# A helical minibinder against a bacterial GIY-YIG nuclease family protein

A leucine stood on the side of a helix, with small alanines beside it and acidic residues farther out. It marked the site on the target, a bacterial GIY-YIG nuclease family protein, which a 92-residue minibinder faced with its third and fourth helices.

Target sequence: MNDRKDLIRAYKETVQPAGIYVVRNTAEGKLLLGASRNLPAGLNSQRAQLRFGGHRNHSLQADWNRLGEDAFTIEVYEELKPAAGSREVRQEDLEALLALLVADLRPWDERGYHTPPRPQP

Starting binder sequence: SVIEAAEEFLEAAEKLRGPEDAEIFRRRAEKFKGEDFSRYSKSIRNKARSLVPIAGVIINVLLAGDPKLTRKMLKVFIQEMSMFLEEIKAAQ

In silico complex, binder last:
């Protein structure tokens, strides 16, 4: 029995990937991006909120209720590794990556559920 | 000047190829962060503030050895920074 091998396996099973997830309305081509320091838990949380009817994005919830769960996918979009010398991904790094992907994908109006950036005086 | 700092930041992003380029890119991001944007609109100040953390994440991803994500992030960053540079030039 290799005890070090068992410890390495147990460590890997407790370390969860961080990154960006996506909820896609595949029927209408709309998306919502979000960040999570625990992607499996984040995906499950999105699914649970939508099934319960309590999702914070009211437009997404309304489309889910109207179209049904089978019209949607909830998946990992991009994993983010911790910075060199760090054990975990920083929340601010996740939010910066999210902001960049939102700028790229422009997921508002017909493309998604995010609020478009607004000019401010 | 704000424009000179923005140009140097964009140039460093365009020249970012590998870990050996990360320190130059980091220094340009810090110079840009230190500029005085108070004469510009709130929209421009907010955009400037949002660009700096993204450079930090690009450097982290690069040093973690993910060149595919690095290139993807750099492409978007260069687009956003180019648009920002045009905006601040027009506001002179």
């Amino acid at each position: 029995m290799n005890d070090r091998k068992d410890l390495i396996r147990a460590y890997k099973e407790t370390v969860q990937p961080a990154g960006i997830y996506v909820v896609r309305n595949t029927a209408e081509g709309k998306l919502l991006l979000g960040a999570s320091r625990n992607l499996p838990a984040g995906l499950n949380s999105q699914r649970a909120q939508l099934r319960f009817g309590g999702h914070r994005n009211h437009s997404l919830q309304a489309d889910w209720n109207r179209l049904g769960e089978d019209a949607f996918t909830i998946e990992v979009y991009e994993e983010l590794k911790p910075a060199a010398g760090s054990r975990e991904v920083r929340q601010e790094d996740l939010e910066a990556l999210l902001a960049l992907l939102v700028a790229d994908l422009r997921p508002w109006d017909e493309r998604g559920y995010h609020t478009p950036p607004r000019p401010q005086p | 000047s704000v424009i000179e700092a923005a140009e140097e930041f964009l140039e460093a992003a365009e020249k970012l190829r590998g870990p050996e380029d990360a320190e130059i890119f980091r220094r340009r991001a810090e110079k840009f962060k230190g500029e005085d944007f108070s004469r510009y609109s709130k929209s421009i100040r907010n955009k400037a503030r949002s660009l700096v953390p993204i450079a930090g994440v690009i450097i982290n991803v690069l040093l973690a050895g993910d060149p595919k994500l690095t290139r993807k992030m750099l492409k978007v960053f260069i687009q956003e920074m180019s648009m920002f540079l045009e905006e601040i030039k027009a506001a002179q």

Every structure and outcome described here was computed, and none was measured.

At the start, that leucine, the target's Leu100, touched the binder's Ile54, Met73 and Val76. Nearby on the target lay Leu97 and the acids Glu78, Asp93 and Asp104. Each mutant was made from the incumbent, the best binder design up to that point, and every substitution was in the binder.

## Isoleucine 54 to glutamine and alanine 64 to glutamine

On the third helix, Ile54 rested against the target's Leu100, while Ala64 only grazed its Lys81 and Pro82. Predicted affinity increased, and the mutant became the incumbent.

Gln54 touched the target's Ala96 and Leu100, and Gln64 reached far enough to hydrogen-bond to the backbone of Lys81 and Pro82. The pose also shifted, bringing the binder's Pro53 against target Glu92 and its Val57 against target Leu80 and Ala96. Neither substitution could be credited alone.

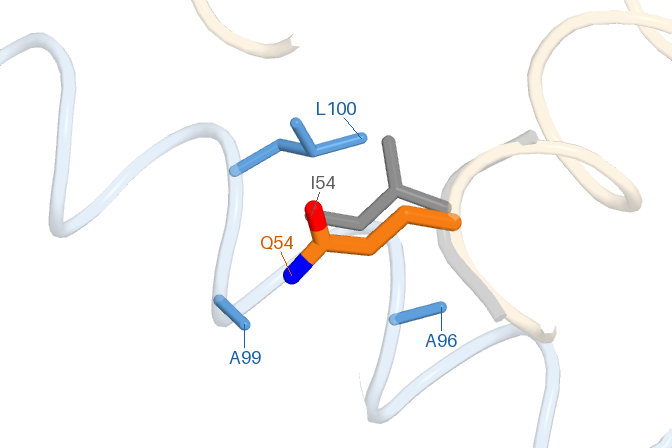
Isoleucine 54 to glutamine, with the old side chain in gray, the new one in orange and the target's Ala96, Ala99 and Leu100 in blue. Here and below, any dashes link polar atoms that lie close in one sampled model; the description keeps to bonds found in a majority of the models.

## Methionine 73 to leucine

Met73, on the fourth helix, lay against the target's Leu97 and Leu100. The leucine mutant was a better predicted binder and was carried forward.

Leu73 kept the same partners, although the binder's Val57 lost touch with target Leu80. Leucine is less flexible than methionine, so it may have filled this nonpolar space at a smaller cost in freedom of motion.

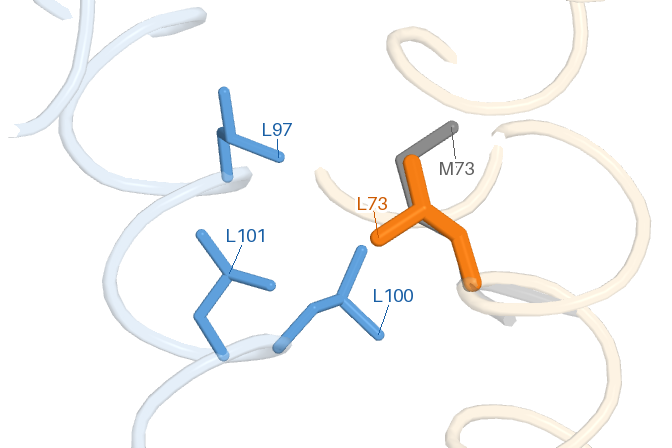
Methionine 73 to leucine, beside the target's Leu97, Leu100 and Leu101.

## Lysine 72 to glutamate

In the incumbent, Lys72 made only glancing contact with the target's Tyr77, Glu78, Leu101 and Asp104. Reversing its charge decreased predicted affinity, and lysine stayed.

Glu72 sat close to the target's Asp104, and the binder's Glu80 lost contact with target Ala103. Repulsion from this acidic edge of the site was the likely cause.

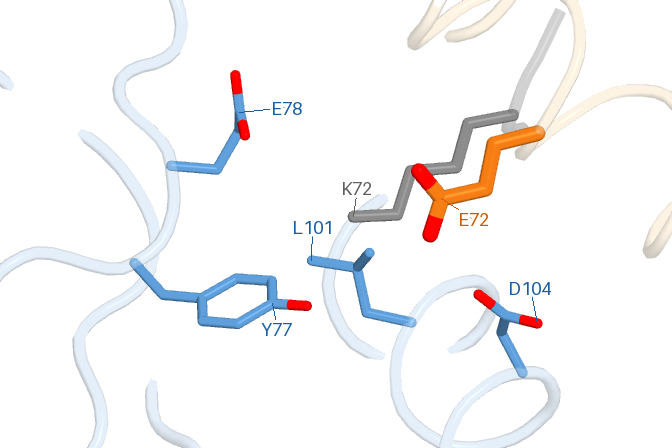
Lysine 72 to glutamate, with the target's Tyr77, Glu78, Leu101 and Asp104.

## Lysine 42 to glutamate

Lys42, on the third helix, had no lasting contact with the target in the incumbent. Predicted affinity was essentially unchanged, and the substitution was not kept. Glu42 found no steady partner either, which probably explained why its charge mattered so little.

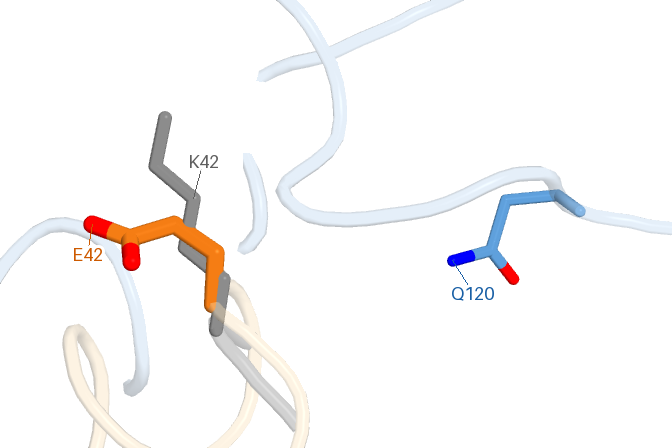
Lysine 42 to glutamate, shown with the target's Gln120.

## Valine 76 to proline

Val76, on the fourth helix, nestled among the target's Leu100, Ala103 and Asp104. The mutant roughly matched the incumbent in predicted affinity and did not replace it.

Pro76 touched the same residues. The binder's Lys72 gained a salt bridge to target Glu78, while its Gln64 lost the hydrogen bond to target Lys81. Proline often strains a helix, but its compact nonpolar ring seemed an adequate stand-in here.

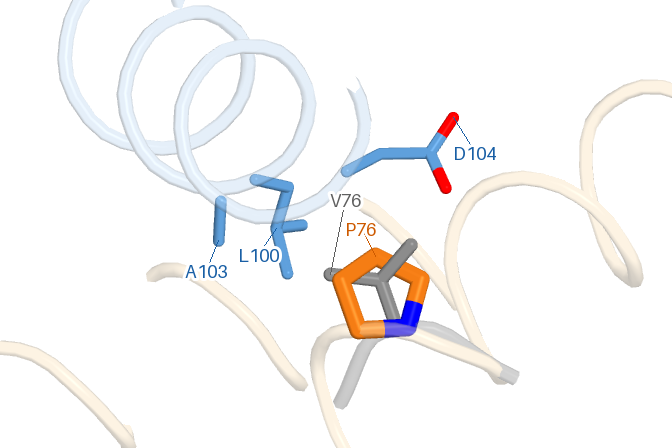
Valine 76 to proline, with the target's Leu100, Ala103 and Asp104.

## Glutamine 54 to lysine and glutamine 64 to alanine

Gln54 touched the target's Ala96 and Leu100, and Gln64 bonded to the backbone of its Lys81 and Pro82. Replacing both made little difference to predicted affinity, so the glutamines remained.

Lys54 still lay against Leu100, but Ala64 merely brushed Lys81. The binder's Asn60 took up a hydrogen bond to that residue's backbone, and its Val57 regained target Leu80. These contacts may have compensated; in this combination, at least, Gln64 was dispensable.

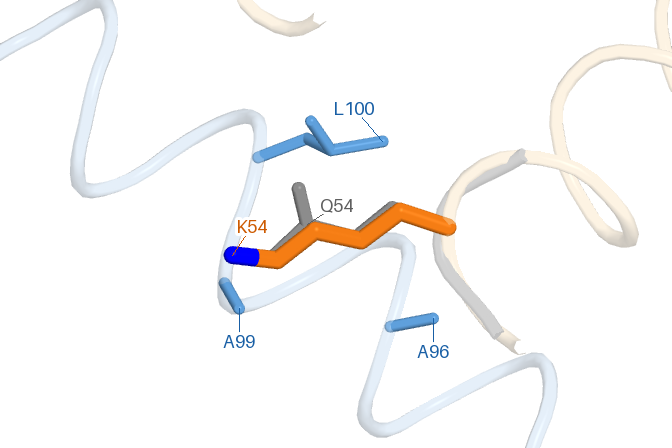
Glutamine 54 to lysine, near the target's Ala96, Ala99 and Leu100.

## Valine 76 to histidine

Val76 filled the space between the target's Leu100, Ala103 and Asp104. With histidine there, predicted affinity decreased sharply, and the mutant was discarded.

His76 hydrogen-bonded to Asp104 and still touched Ala103, but it no longer met Leu100. The larger, more polar ring probably fitted badly, and the new bond did not appear to repay the lost nonpolar contact.

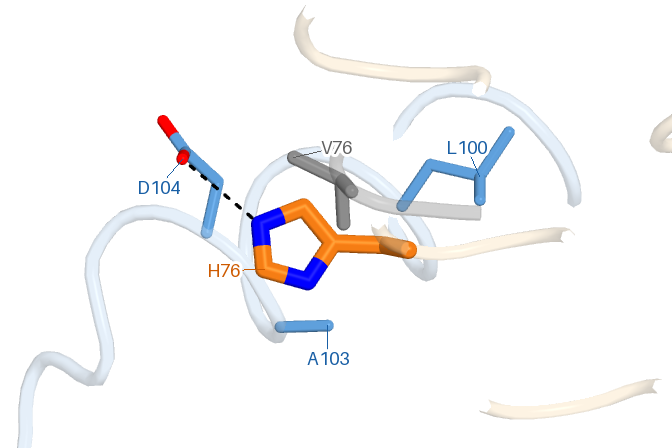
Valine 76 to histidine, beside the target's Leu100, Ala103 and Asp104.

## Leucine 69 to glutamate and glutamate 80 to arginine

On the fourth helix, Leu69 leaned on the target's Glu78, and Glu80 on its Ala103. The mutant was a far poorer predicted binder, and the incumbent stood.

The binder could not be placed reliably on the target, so no new contacts could be assigned. An acid facing Glu78 was a plausible source of trouble, but its effect could not be separated from that of the arginine.

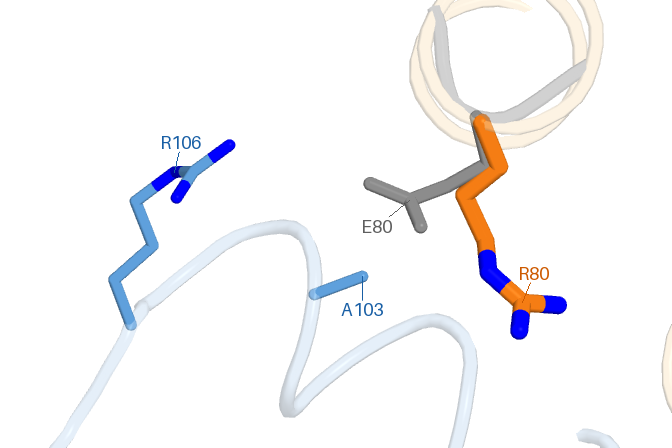
Glutamate 80 to arginine, with the mutant laid onto the incumbent's pose beside the target's Ala103 and Arg106.

## Leucine 69 to glutamine

Leu69, the neighbor of the target's Glu78, was next changed alone. Predicted affinity decreased, and leucine was retained.

Gln69 stayed against Glu78 and added a hydrogen bond to it, so the contacts did not explain the loss. Possibly that bond offered little over the bonds both groups could make with water.

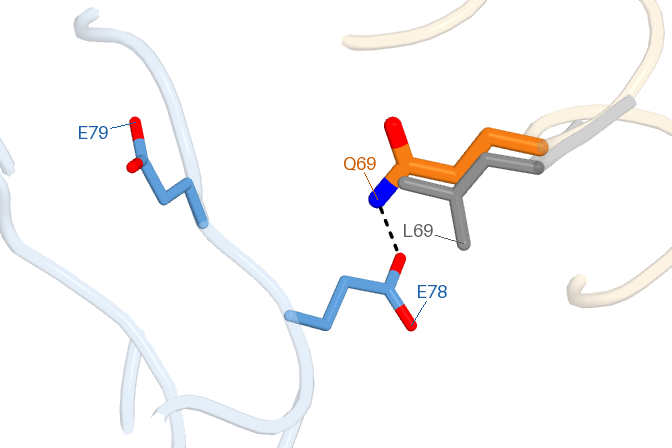
Leucine 69 to glutamine, with the target's Glu78 and Glu79.

## Leucine 73 to tryptophan

Leu73 sat against the target's Leu97 and Leu100. Tryptophan brought a large decrease in predicted affinity and was rejected.

Trp73 kept those partners and reached target Leu101 as well. However, the binder's Ile58 lost contact with Leu100, and its Gln64 lost the bond to target Lys81. The bulky ring may have wedged the neighboring helix away from the site.

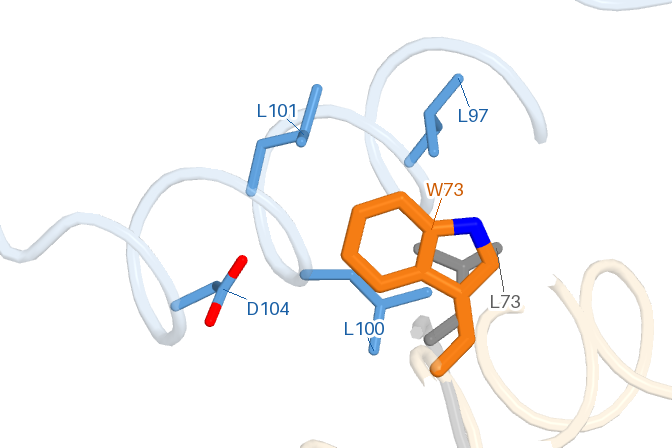
Leucine 73 to tryptophan, among the target's Leu97, Leu100, Leu101 and Asp104.

## Proline 53 to serine

Pro53, on the third helix, touched the target's Glu92. Predicted affinity hardly moved, and proline stayed. Ser53 preserved the contact and hydrogen-bonded to Glu92, which suggested that either small side chain served at this end of the site.

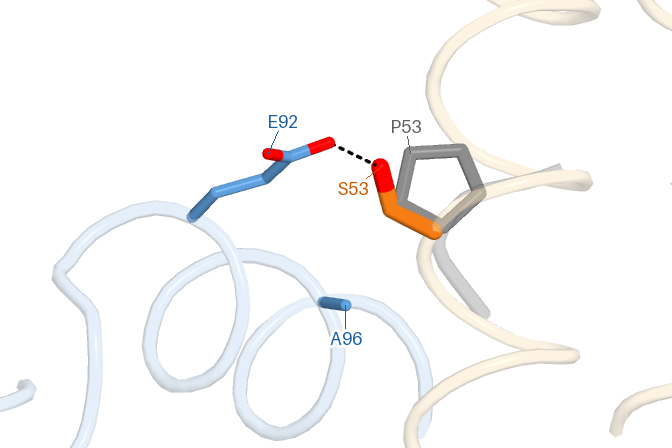
Proline 53 to serine, near the target's Glu92 and Ala96.

## Isoleucine 58 to methionine and asparagine 60 to arginine

Ile58 met the target's Leu100, while Asn60 touched Ala83 in a target loop. Together these third-helix substitutions gave a much poorer predicted binder, and neither was kept.

Arg60 retained Ala83 and formed a salt bridge with target Asp93. Met58, however, scarcely reached Leu100, and the binder's Gln64 lost its bond to target Pro82. Looser packing at Leu100, crowding of the loop by arginine, or both could have been responsible.

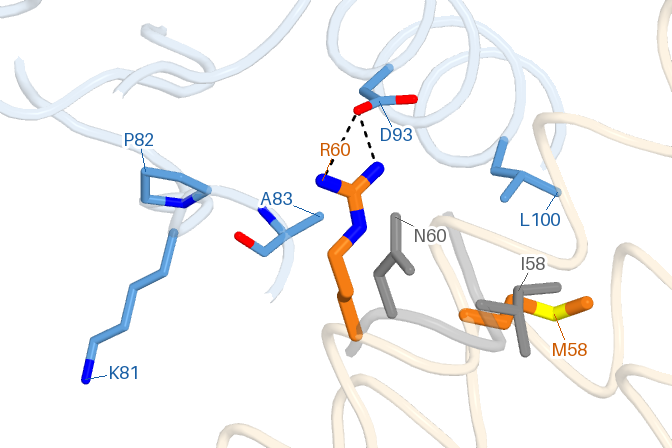
Asparagine 60 to arginine and isoleucine 58 to methionine, with the target's Lys81, Pro82, Ala83, Asp93 and Leu100.

## Lysine 42 to arginine and asparagine 60 to aspartate

Lys42 lacked a steady partner, and Asn60 rested on the target's Ala83. The mutant was about as good a predicted binder as the incumbent, which kept its place.

Arg42 likewise made no lasting contact. Asp60 still touched Ala83, now with its charge near target Asp93. That pairing seemed tolerable, perhaps because aspartate preserved the size and shape of asparagine.

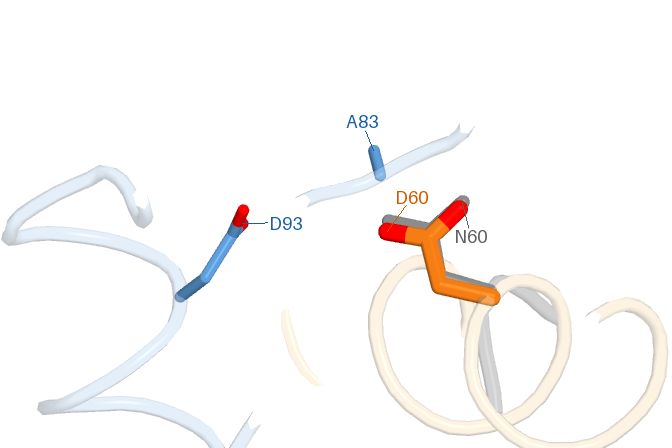
Asparagine 60 to aspartate, beside the target's Ala83 and Asp93.

## Glutamine 54 to methionine

Gln54 lay across the target's Ala96 and Leu100. Methionine left predicted affinity much as it was and was not adopted.

Met54 exchanged Ala96 for target Ala99 while holding on to Leu100. Every side chain tried here reached that leucine, and a more nonpolar one apparently offered no advantage.

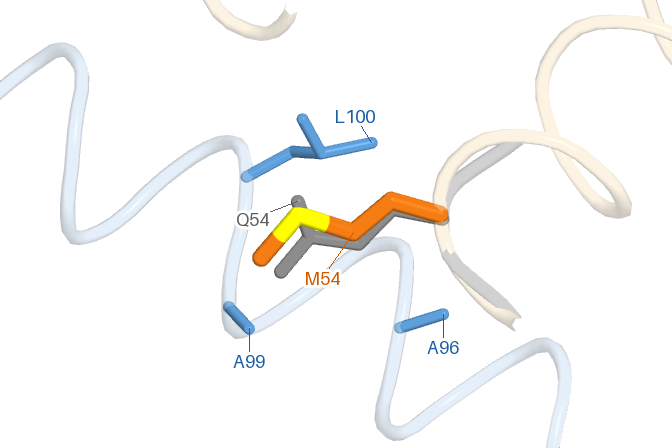
Glutamine 54 to methionine, with the target's Ala96, Ala99 and Leu100.

## Lysine 72 to arginine

Lys72 skimmed the target's Tyr77, Glu78, Leu101 and Asp104. No appreciable change in predicted affinity followed, and the incumbent remained.

Arg72 lay against Tyr77, hydrogen-bonded to it and formed a salt bridge with Asp104. A positive charge seemed compatible with this edge, but the cost of shedding water may have offset the added bonds.

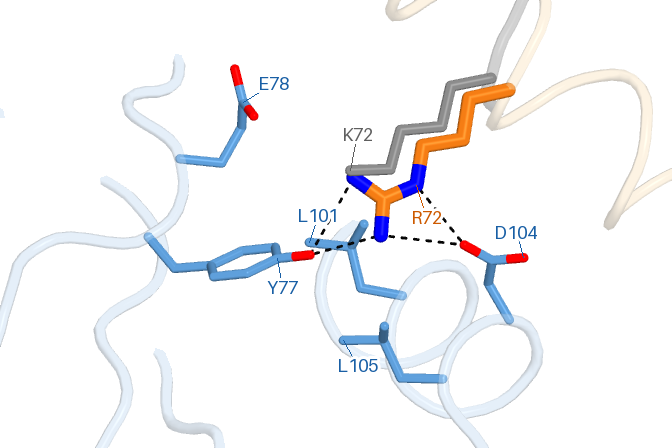
Lysine 72 to arginine, with the target's Tyr77, Glu78, Leu101, Asp104 and Leu105.

## Lysine 72 to tyrosine and leucine 73 to arginine

Lys72 lay loosely by the target's Tyr77, Glu78, Leu101 and Asp104, and Leu73 pressed on its Leu97 and Leu100. Predicted affinity decreased steeply, and both substitutions were dropped.

No dependable arrangement of the complex emerged. Placing a charged arginine among the target's leucines was the likelier cause, although the tyrosine was never tested alone.

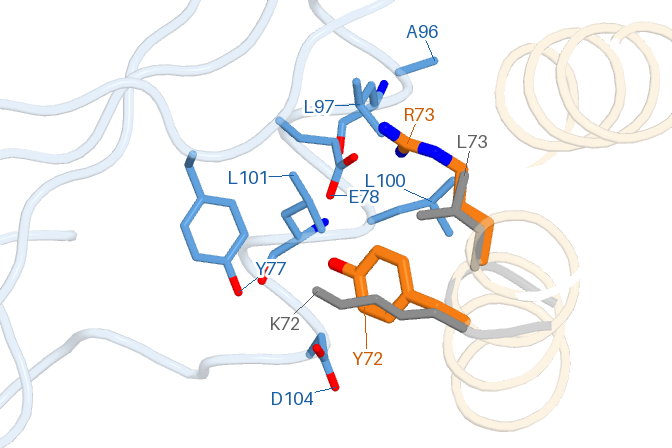
Leucine 73 to arginine and lysine 72 to tyrosine, laid onto the incumbent's pose with the target's Tyr77, Glu78, Ala96, Leu97, Leu100, Leu101 and Asp104.

## Phenylalanine 77 to tyrosine

The binder's Phe77, on the fourth helix, only just reached the target's Leu100. Mutant and incumbent were comparable predicted binders, so phenylalanine stayed. The tyrosine settled more fully against Leu100, but neither that contact nor the added hydroxyl appeared to count for much.

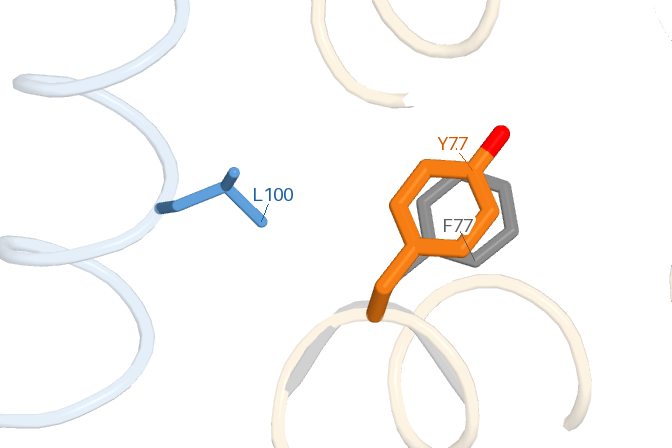
Phenylalanine 77 to tyrosine, beside the target's Leu100.

## Asparagine 60 to leucine

Asn60 touched Ala83 in the target's loop. Leucine increased predicted affinity, and this mutant took over as the incumbent.

Leu60 met the target's Leu80 and Asp93 as well as Ala83. The binder's Val57 regained Leu80, although its Gln54 lost target Ala96. A nonpolar side chain of moderate size probably filled the space between the target's loop and helix better than the amide had.

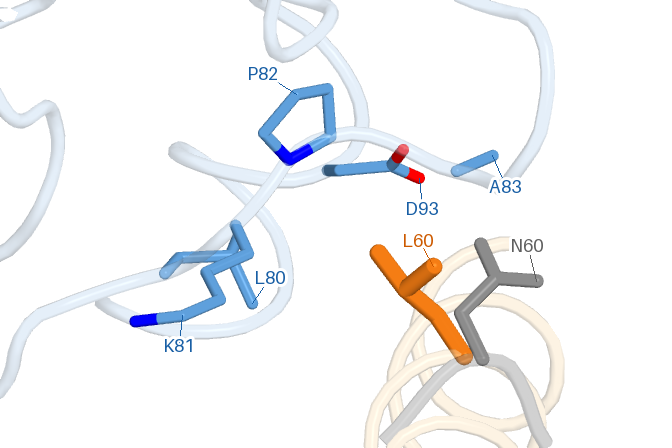
Asparagine 60 to leucine, among the target's Leu80, Lys81, Pro82, Ala83 and Asp93.

## Leucine 73 to glycine

In the new incumbent, Leu73 contacted the target's Leu97, Leu100 and Leu101. Removing its side chain produced a far poorer predicted binder, and leucine was kept.

Gly73 made only faint contact with Leu100, while the binder's Pro53 and Val57 lost target Glu92 and Leu80, respectively. Glycine presumably left a cavity in the nonpolar center and may also have loosened the helix.

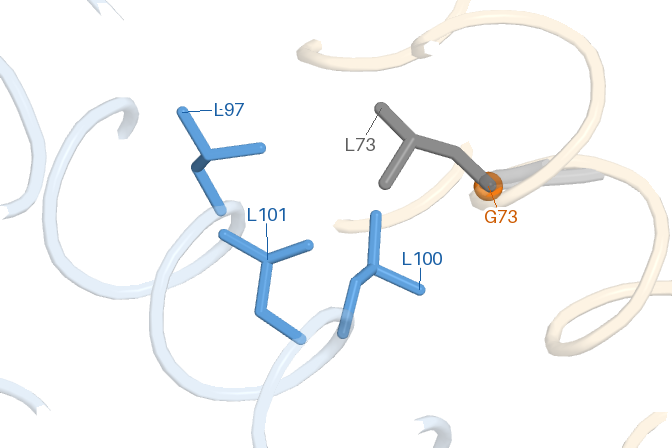
Leucine 73 to glycine, with the target's Leu97, Leu100 and Leu101.

## The final design and the preferences of the site

The best design combined isoleucine 54 to glutamine, asparagine 60 to leucine, alanine 64 to glutamine and methionine 73 to leucine. It was a far better predicted binder than the starting design, and its interface was modelled with confidence.

Final binder sequence: SVIEAAEEFLEAAEKLRGPEDAEIFRRRAEKFKGEDFSRYSKSIRNKARSLVPQAGVIILVLLQGDPKLTRKLLKVFIQEMSMFLEEIKAAQ

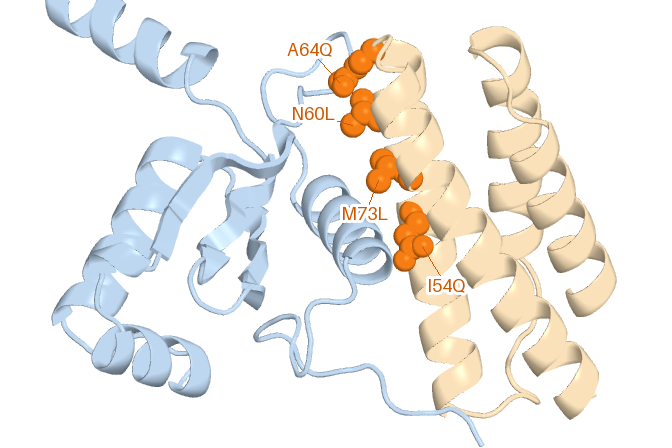
The whole final complex, with the target in pale blue, the binder in pale orange and the side chains that differ from the start as orange spheres.

The predictions favored closely fitted nonpolar side chains over the target's Leu97, Leu100 and Leu101. At binder position 73, leucine surpassed methionine, while tryptophan and glycine were very costly. Position 76 called for something compact, such as valine or proline. The binder's Val57 and Ile58 completed this surface, although neither was varied alone. Leucine was also preferred at position 60, toward the target's Leu80 and Ala83, and at position 69, against its Glu78.

Around that center, the predictions allowed more choice. Binder position 72 accepted lysine or arginine near the target's Asp104, and positions 42, 53, 54 and 77 tolerated the alternatives tried. The binder's Gln64 could bond to the target's loop backbone, though its separate value remained unproven. The predictions argued against an acid at position 72, against excess bulk, empty space and probably charge at position 73, and against trading the nonpolar side chains at positions 69 and 76 for hydrogen bonds to the target's acids.